# Designing a minibinder against a bacterial response regulator

The target was a bacterial response regulator: MAHIFVLDDVLDAAVLTQRILTKKGHQVTIFTDEQEALQYAMENQVDLAILDINLKKTNGINVLEKLRRADPMIRVIMLTGYPTIETARQAMRLGAADYCVKPIDKSELEQKVSAALDNQPTHGTTHPQESSP

The starting minibinder was: PISEDELLRRLLLAIYEQFRVLRRAERRAEGEEEEEEEEGAEDLEAFAEFLKRVMGAEYDELKPNLPEFIEYMKRQQ

Predicted starting complex, target first:
């Protein structure tokens, strides 16, 4: 069981993600506003954030940067419907656990979340016995 | 930090995963239930066309890495 938040300004997508991961036993909180998500991460223990890149008020890469600065132990998966080389580069430079392109099916989402939770954050150490497949 | 080649390979894989999801949905809508199998050269050629549509102008920056990626995917089959 992990504490996860989803930041996506498309509520239906966030609710679907929440439903899938809650069924797997995770606690999932939804945000459509970046400031609320960031405040939540400052006040609560968060294991994983799932961030949409295309947010109304900001680029999700900015949220990733702020999260990693505030708590480098939070794993982050980036989601986008509009992949670009620059956003992929930024996500990887900032230590996102994964960069994914929408649509993603249920089993793939579950697998990527499980893999991200098994890896150490870029601040921590990656052990050979906990390798990501 | 990762190299530019590793970055582009990871991006190609992410887009390939999107391609597979969409193709599976398309086949189910057509009534095909067998996921078989022979998704070899035809699917990889279809992926190249898909990649061009999704990436637009950036396709030219990914194109040099595409042959190596395709060979890697063939070995995974």
């Amino acid at each position: 069981m992990a504490h996860i938040f989803v930041l996506d300004d498309v509520l239906d997508a966030a609710v679907l993600t929440q439903r899938i991961l809650t069924k797997k036993g995770h606690q999932v909180t939804i945000f459509t506003d970046e400031q609320e998500a960031l405040q939540y991460a400052m006040e609560n223990q968060v294991d994983l954030a799932i961030l949409d890149i295309n947010l109304k008020k900001t680029n999700g890469i900015n949220v990733l940067e702020k999260l990693r600065r505030a708590d480098p132990m939070i794993r982050v998966i980036m989601l986008t419907g509009y992949p670009t080389i620059e956003t992929a580069r930024q996500a990887m430079r900032l230590g996102a656990a994964d960069y994914c392109v929408k649509p993603i099916d249920k089993s793939e989402l579950e697998q990527k979340v499980s893999a991200a939770l098994d890896n150490q954050p870029t601040h921590g150490t990656t052990h050979p016995q906990e390798s990501s497949p | 930090p990762i190299s530019e080649d590793e970055l582009l390979r990871r991006l190609l894989l992410a887009i390939y995963e999107q391609f597979r999801v969409l193709r599976r949905a398309e086949r189910r809508a057509e009534g095909e239930e067998e996921e078989e199998e022979e998704e070899g050269a035809e699917d990889l050629e279809a992926f190249a066309e898909f990649l061009k549509r999704v990436m637009g102008a950036e396709y030219d920056e990914l194109k040099p890495n595409l042959p190596e990626f395709i060979e890697y995917m063939k070995r995974q089959q």

All structures and effects on binding described here were computed, not measured.

## The binder's N-terminal end and target Met92

Design 1 changed binder leucine 7 to threonine and alanine 14 to isoleucine, both in helix 1. Leu7 had rested against target Ala88, Arg89 and Met92, while Ala14 had only grazed target Tyr99 and Val101. Predicted binding was weaker, so the starting sequence remained the working design. Thr7 kept only Arg89, Ile14 met Tyr99, and binder Gln18 moved its hydrogen bond from the backbone of target Lys102 to that of Pro103. Small, polar threonine probably covered the nonpolar patch poorly, although either mutation could have been responsible.

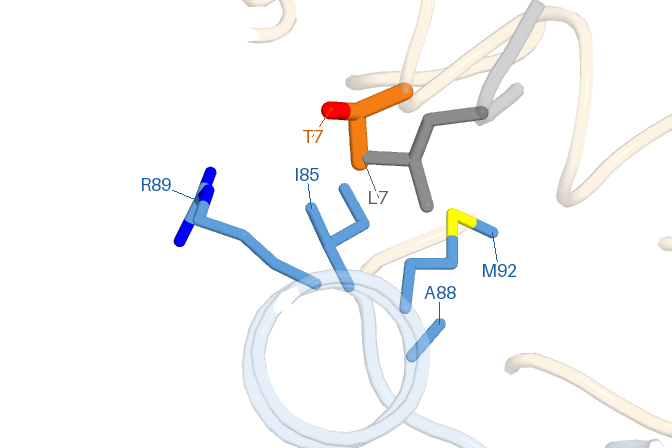
Leucine 7 to threonine is shown beside target Ile85, Ala88, Arg89 and Met92, with the old side chain gray, the new one orange and the target's residues blue. Throughout, dashed lines are the polar contacts of just the one model drawn; the text follows the consensus of the predictions, so the two can differ.

Design 2 changed isoleucine 2 to valine in the binder's opening loop, where Ile2 had touched target Met92. Predicted binding was about the same, and the mutation was dropped. The shorter valine made no lasting contact, suggesting that this loop contributed little.

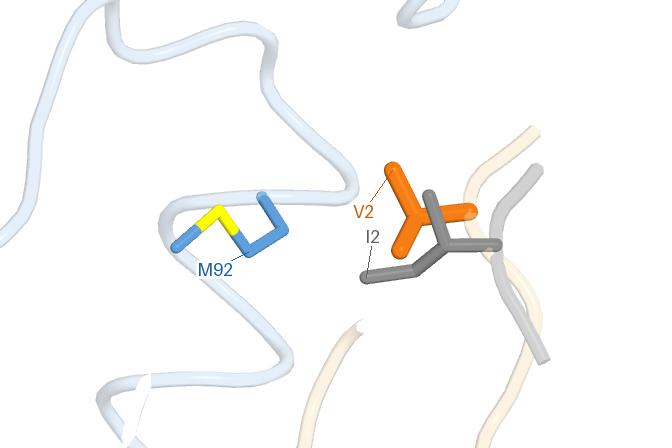
Isoleucine 2 to valine is shown with target Met92.

Design 3 changed arginine 10 to lysine in helix 1, at another position lying against target Met92. The mutation was expected to leave affinity much as it was, and was not kept. Lysine preserved the positive charge but only brushed Met92, so close contact here seemed dispensable.

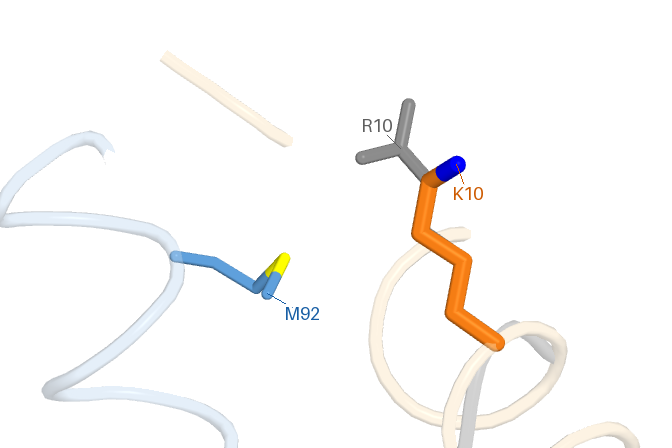
Arginine 10 to lysine is shown with target Met92.

Design 4 changed leucine 7 to isoleucine, replacing the side chain that lay across target Ala88, Arg89 and Met92. Predicted binding was stronger, and this became the working design. Ile7 held those contacts and also reached target Arg93. Elsewhere, binder Leu62 met target Ile85, and binder Val54 left target Pro83. Isoleucine branches near the backbone, as threonine does, but is larger and wholly nonpolar. That combination probably suited a surface formed by alanine, methionine and the hydrocarbon stems of arginines.

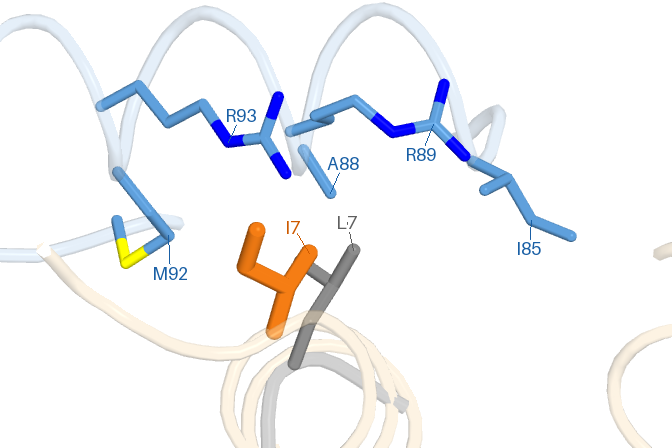
Leucine 7 to isoleucine is shown among target Ile85, Ala88, Arg89, Met92 and Arg93.

## Target Ile85, Tyr99 and the binder's outer surface

Design 5 changed alanine 48 to threonine, at a helix 2 position with no regular partner on the target. Expected affinity hardly moved, and alanine stayed. Threonine also sat outside the interface, which likely explained the result.

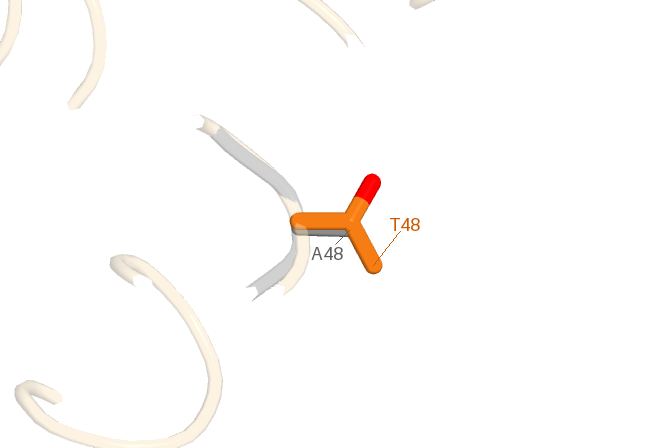
Alanine 48 to threonine is shown, with no target residue near enough to draw.

Design 6 combined proline 1 to serine with leucine 62 to valine. Pro1 had made no persistent contact, whereas Leu62, in helix 3, had touched target Ile85. Predicted binding was similar, and neither mutation was retained. Val62 still reached Ile85, so a smaller nonpolar residue apparently sufficed. Binder Met55 left target Pro83 and Thr84, which were picked up by binder Val54 and Leu11, respectively.

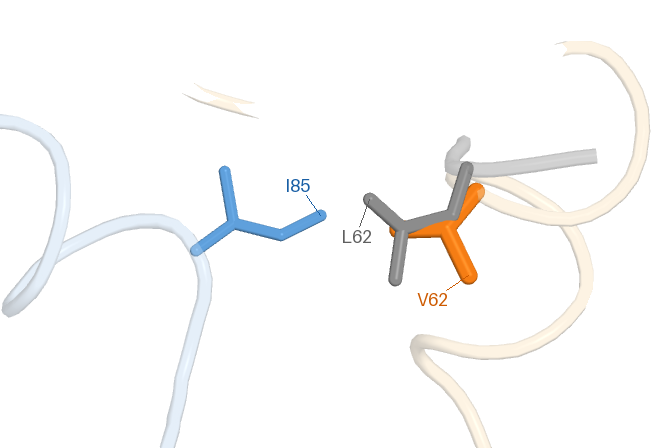
Leucine 62 to valine is shown beside target Ile85.

Design 7 changed alanine 14 to tyrosine. In the working design, Ala14 sat against target Tyr99. The mutation was expected to reduce affinity and was discarded. Tyr14 touched target Met92 and Tyr99, but binder Ile7 lost target Ala88, and binder Leu11 lost Tyr99. The large ring probably crowded out its neighbors. A preference for a small residue here would also fit design 1, which carried Ile14.

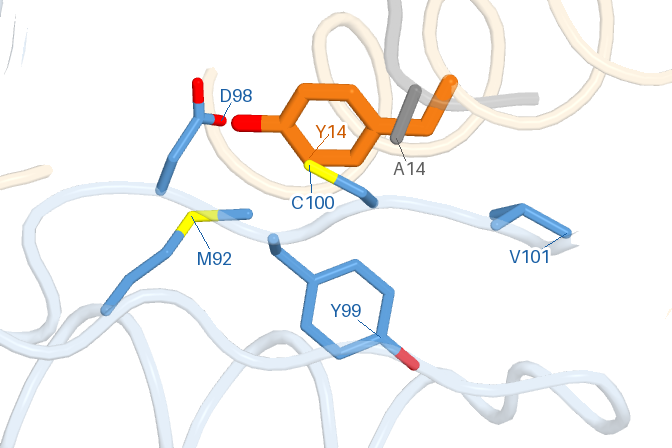
Alanine 14 to tyrosine is shown with target Met92, Asp98, Tyr99, Cys100 and Val101.

Design 8 changed aspartate 43 to threonine in helix 2, where Asp43 had not engaged the target. With predicted binding essentially unchanged, the working design stood. Thr43 found no partner either, so the lost charge was probably too remote to matter.

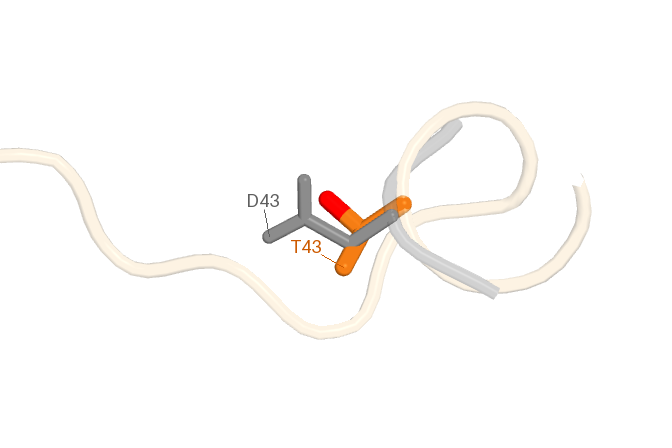
Aspartate 43 to threonine is shown, with no target residue within drawing range.

Design 9 changed only proline 1 to serine, at the free tip of the binder. It made no real difference to predicted binding and was set aside. Like proline, serine formed no stable contact, presumably leaving the interface undisturbed.

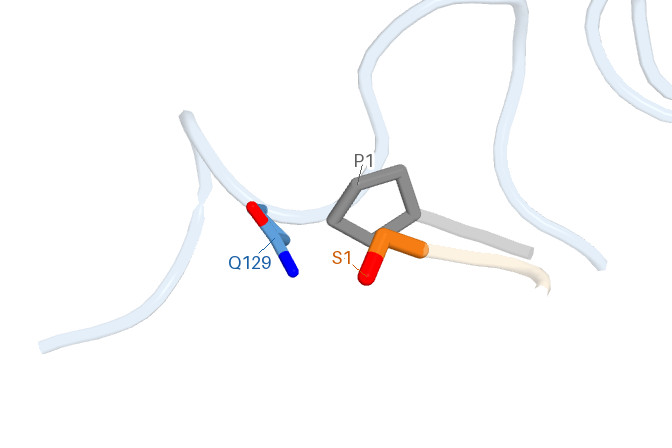
Proline 1 to serine is shown with target Gln129.

Design 10 paired leucine 11 to serine with glutamate 58 to arginine. Leu11, in helix 1, had nestled among target Ile85, Ala88 and Tyr99. Glu58, in helix 3, had touched target Thr84 and Ile85 and hydrogen-bonded to the Ile85 backbone. Predicted binding was far weaker, and both mutations were rejected. The binder could not be placed reliably, so no new contacts could be read. Serine may have hollowed out the nonpolar center, and arginine could not accept a hydrogen bond as glutamate can, but their effects were not separated.

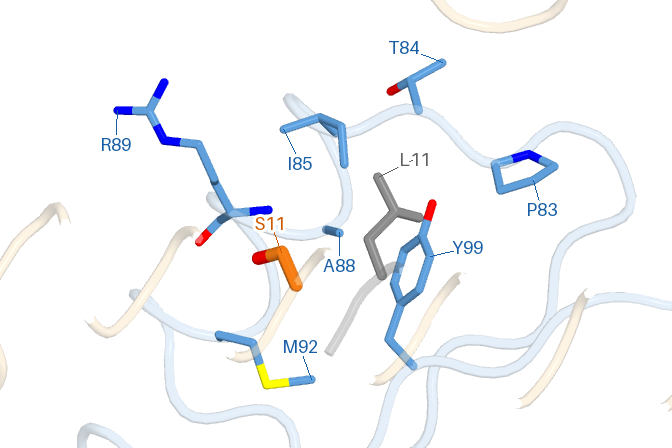
Leucine 11 to serine is shown with target residues including Ile85, Ala88 and Tyr99.

Design 11 changed isoleucine 2 to valine and glutamate 61 to asparagine. Ile2 by then touched target Met92 and Arg93, and Glu61, in helix 3, leaned on target Ile85. Expected affinity stayed level, and the pair was dropped. Val2 kept only Met92, while Asn61 still met Ile85, a contact that apparently needed no negative charge.

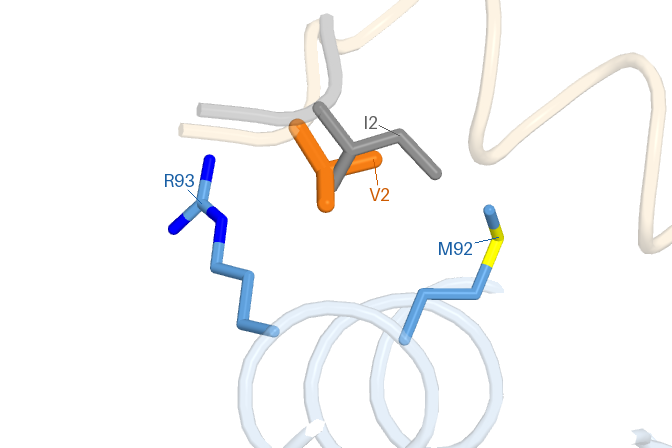
Isoleucine 2 to valine is shown with target Met92 and Arg93.

Design 12 changed leucine 62 to phenylalanine, at a position bordering target Ile85. Predicted binding came out weaker, so leucine stayed. Phe62 still touched Ile85 and binder Val54 regained target Pro83, but binder Ala14 lost target Tyr99. Since valine had been tolerated, the ring's bulk may have shifted how the helices sat on the target.

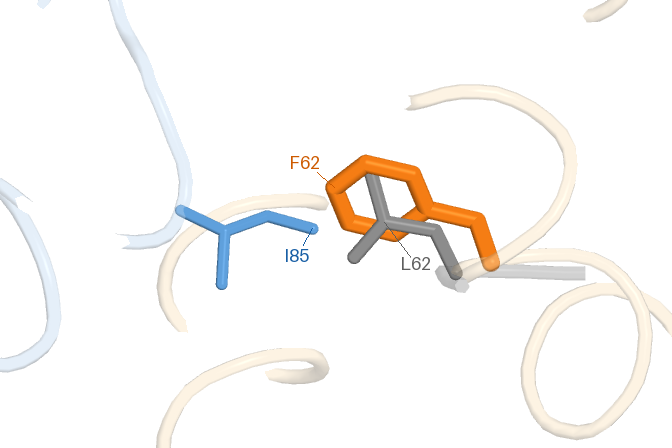
Leucine 62 to phenylalanine is shown beside target Ile85.

## Along helix 1 and across to helix 3

Design 13 changed glutamine 18 to leucine. Gln18 had lain against target Val101 and Lys102, hydrogen-bonding to the latter's backbone. Little change in affinity was expected, and glutamine was retained. Leu18 touched target Val101 and Pro103, while binder Val21 and Leu22 lost Pro103. The new nonpolar contact may have offset these losses and the missing hydrogen bond.

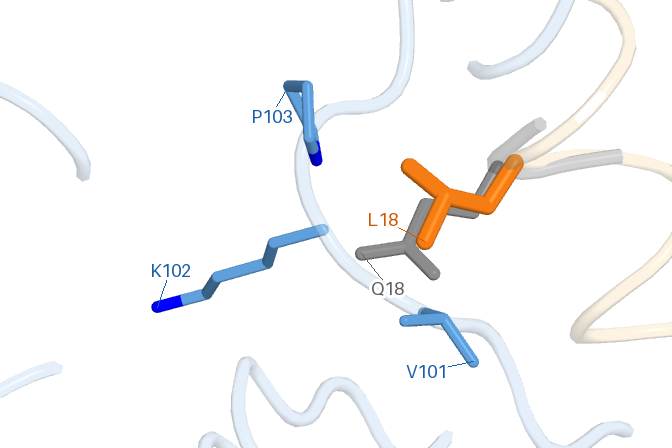
Glutamine 18 to leucine is shown with target Val101, Lys102 and Pro103.

Design 14 combined glutamate 4 to aspartate with isoleucine 15 to tyrosine. Glu4 had formed salt bridges with target Arg89 and Arg93, and Ile15 had skimmed target Pro83 and Val101. Predicted binding was comparable, so neither was adopted. Asp4 preserved the salt bridges, suggesting that a shorter acid could serve, and Tyr15 settled against Pro83. Other shifts may have balanced out: binder Ala14 traded target Tyr99 for Cys100 and Val101, binder Val21 gained target Ile104, and binder Met55 left target Pro83 and Thr84.

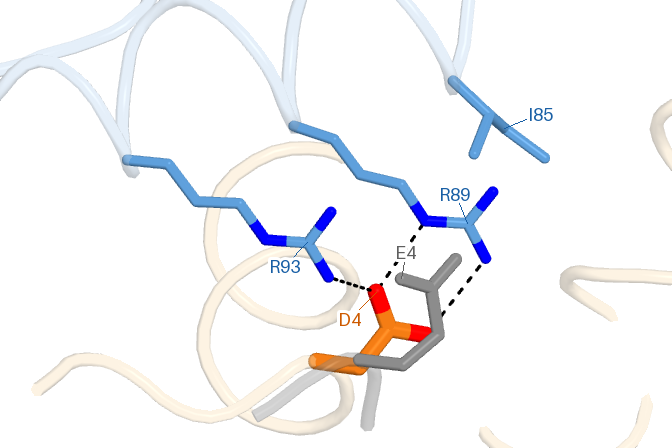
Glutamate 4 to aspartate is shown with target Ile85, Arg89 and Arg93.

Design 15 changed proline 1 to serine and arginine 9 to histidine, the latter in helix 1. Neither original residue had consistently touched the target. The pair was expected to enhance affinity and joined Ile7 in the working design. Ser1 and His9 also stayed off the interface, and binder Arg10 came near the similarly charged target Lys112, so the contacts did not explain the gain. Ser1 alone had been neutral, which pointed to His9 or to the combination.

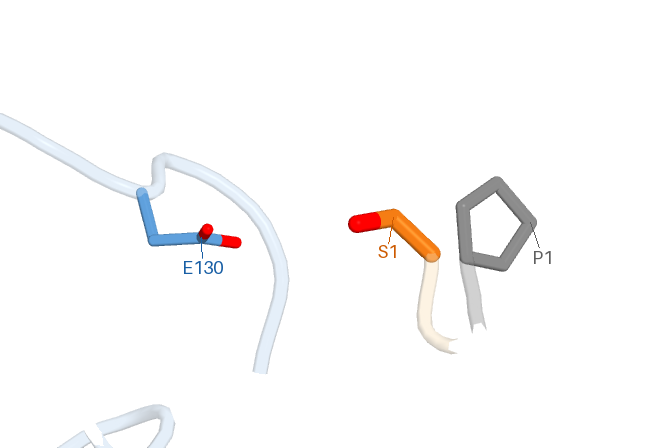
Proline 1 to serine is shown with target Glu130.

Design 16 changed arginine 10 to valine. On the target, Arg10 had touched Met92, formed a salt bridge with Asp98 and sat near Lys112. Predicted binding held steady, and arginine stayed. Val10 kept only Met92, so losing an attraction and a repulsion together may have roughly canceled out.

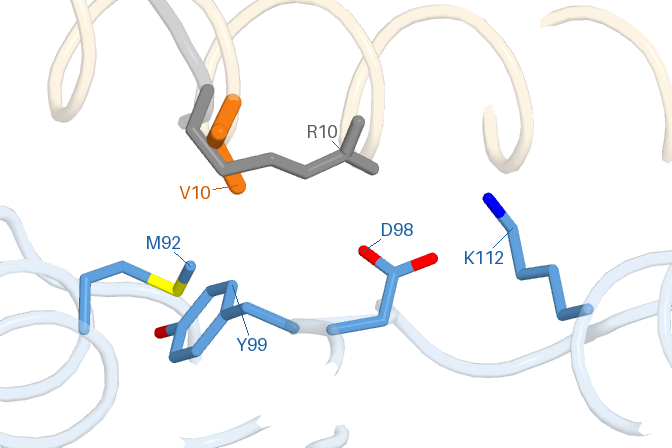
Arginine 10 to valine is shown with target Met92, Asp98, Tyr99 and Lys112.

Design 17 changed leucine 62 to valine on its own, next to target Ile85. It had no clear effect on expected affinity and was not kept. Val62 maintained that contact, probably the reason it was tolerated. Binder Val54 replaced binder Met55 against target Pro83, binder Ile7 lost target Arg93, and binder Arg10 moved away from target Lys112.

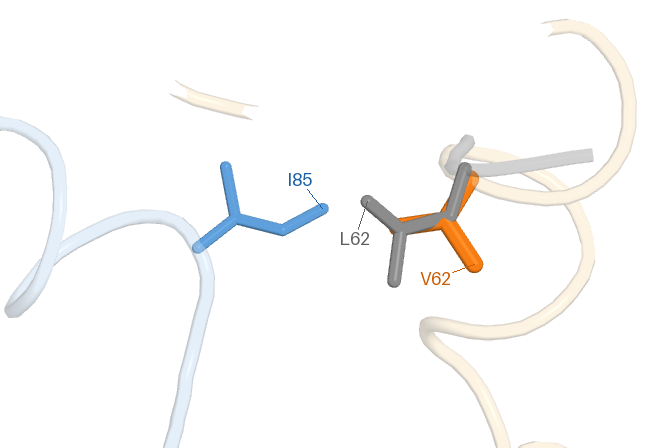
Leucine 62 to valine is shown next to target Ile85.

## The whole interface

The best design overall was design 15, which carried proline 1 to serine, leucine 7 to isoleucine and arginine 9 to histidine. Its predicted binding was stronger than that of the starting minibinder, and its interface was modeled with confidence.

Its sequence was: SISEDEILHRLLLAIYEQFRVLRRAERRAEGEEEEEEEEGAEDLEAFAEFLKRVMGAEYDELKPNLPEFIEYMKRQQ

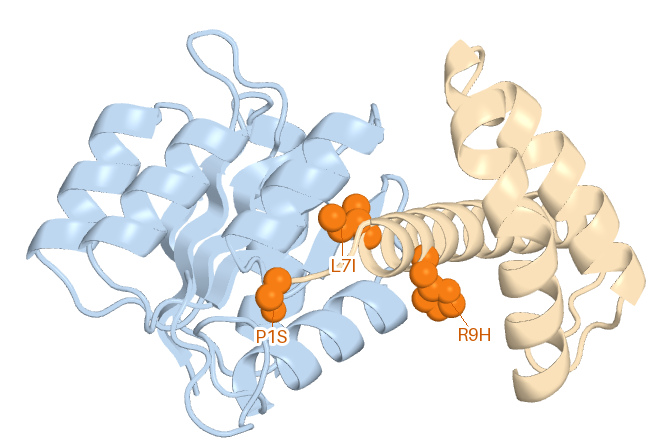
The final complex is shown with the target pale blue, the binder pale orange and the side chains that differ from the start as orange spheres.

The predictions favored a binder that laid a nonpolar stripe of helix 1 across target Ile85, Ala88, Met92 and Tyr99. Isoleucine was the preferred residue tried at binder position 7, and small alanine at 14. Binder Leu11 and Glu58 appeared worth preserving, although they were only changed together, and position 62 suited a modest aliphatic side chain, leucine or valine. At the rim, either acid at binder position 4 paired with target Arg89 and Arg93, while positions 2, 10, 15, 18 and 61 tolerated the mutations tried. His9 with Ser1 was favored for no visible reason.

The predictions argued against aromatic bulk at binder positions 14 and 62. With less certainty, because the mutations came in pairs, they also disfavored small polar residues at 7 and 11 and a positive charge at 58.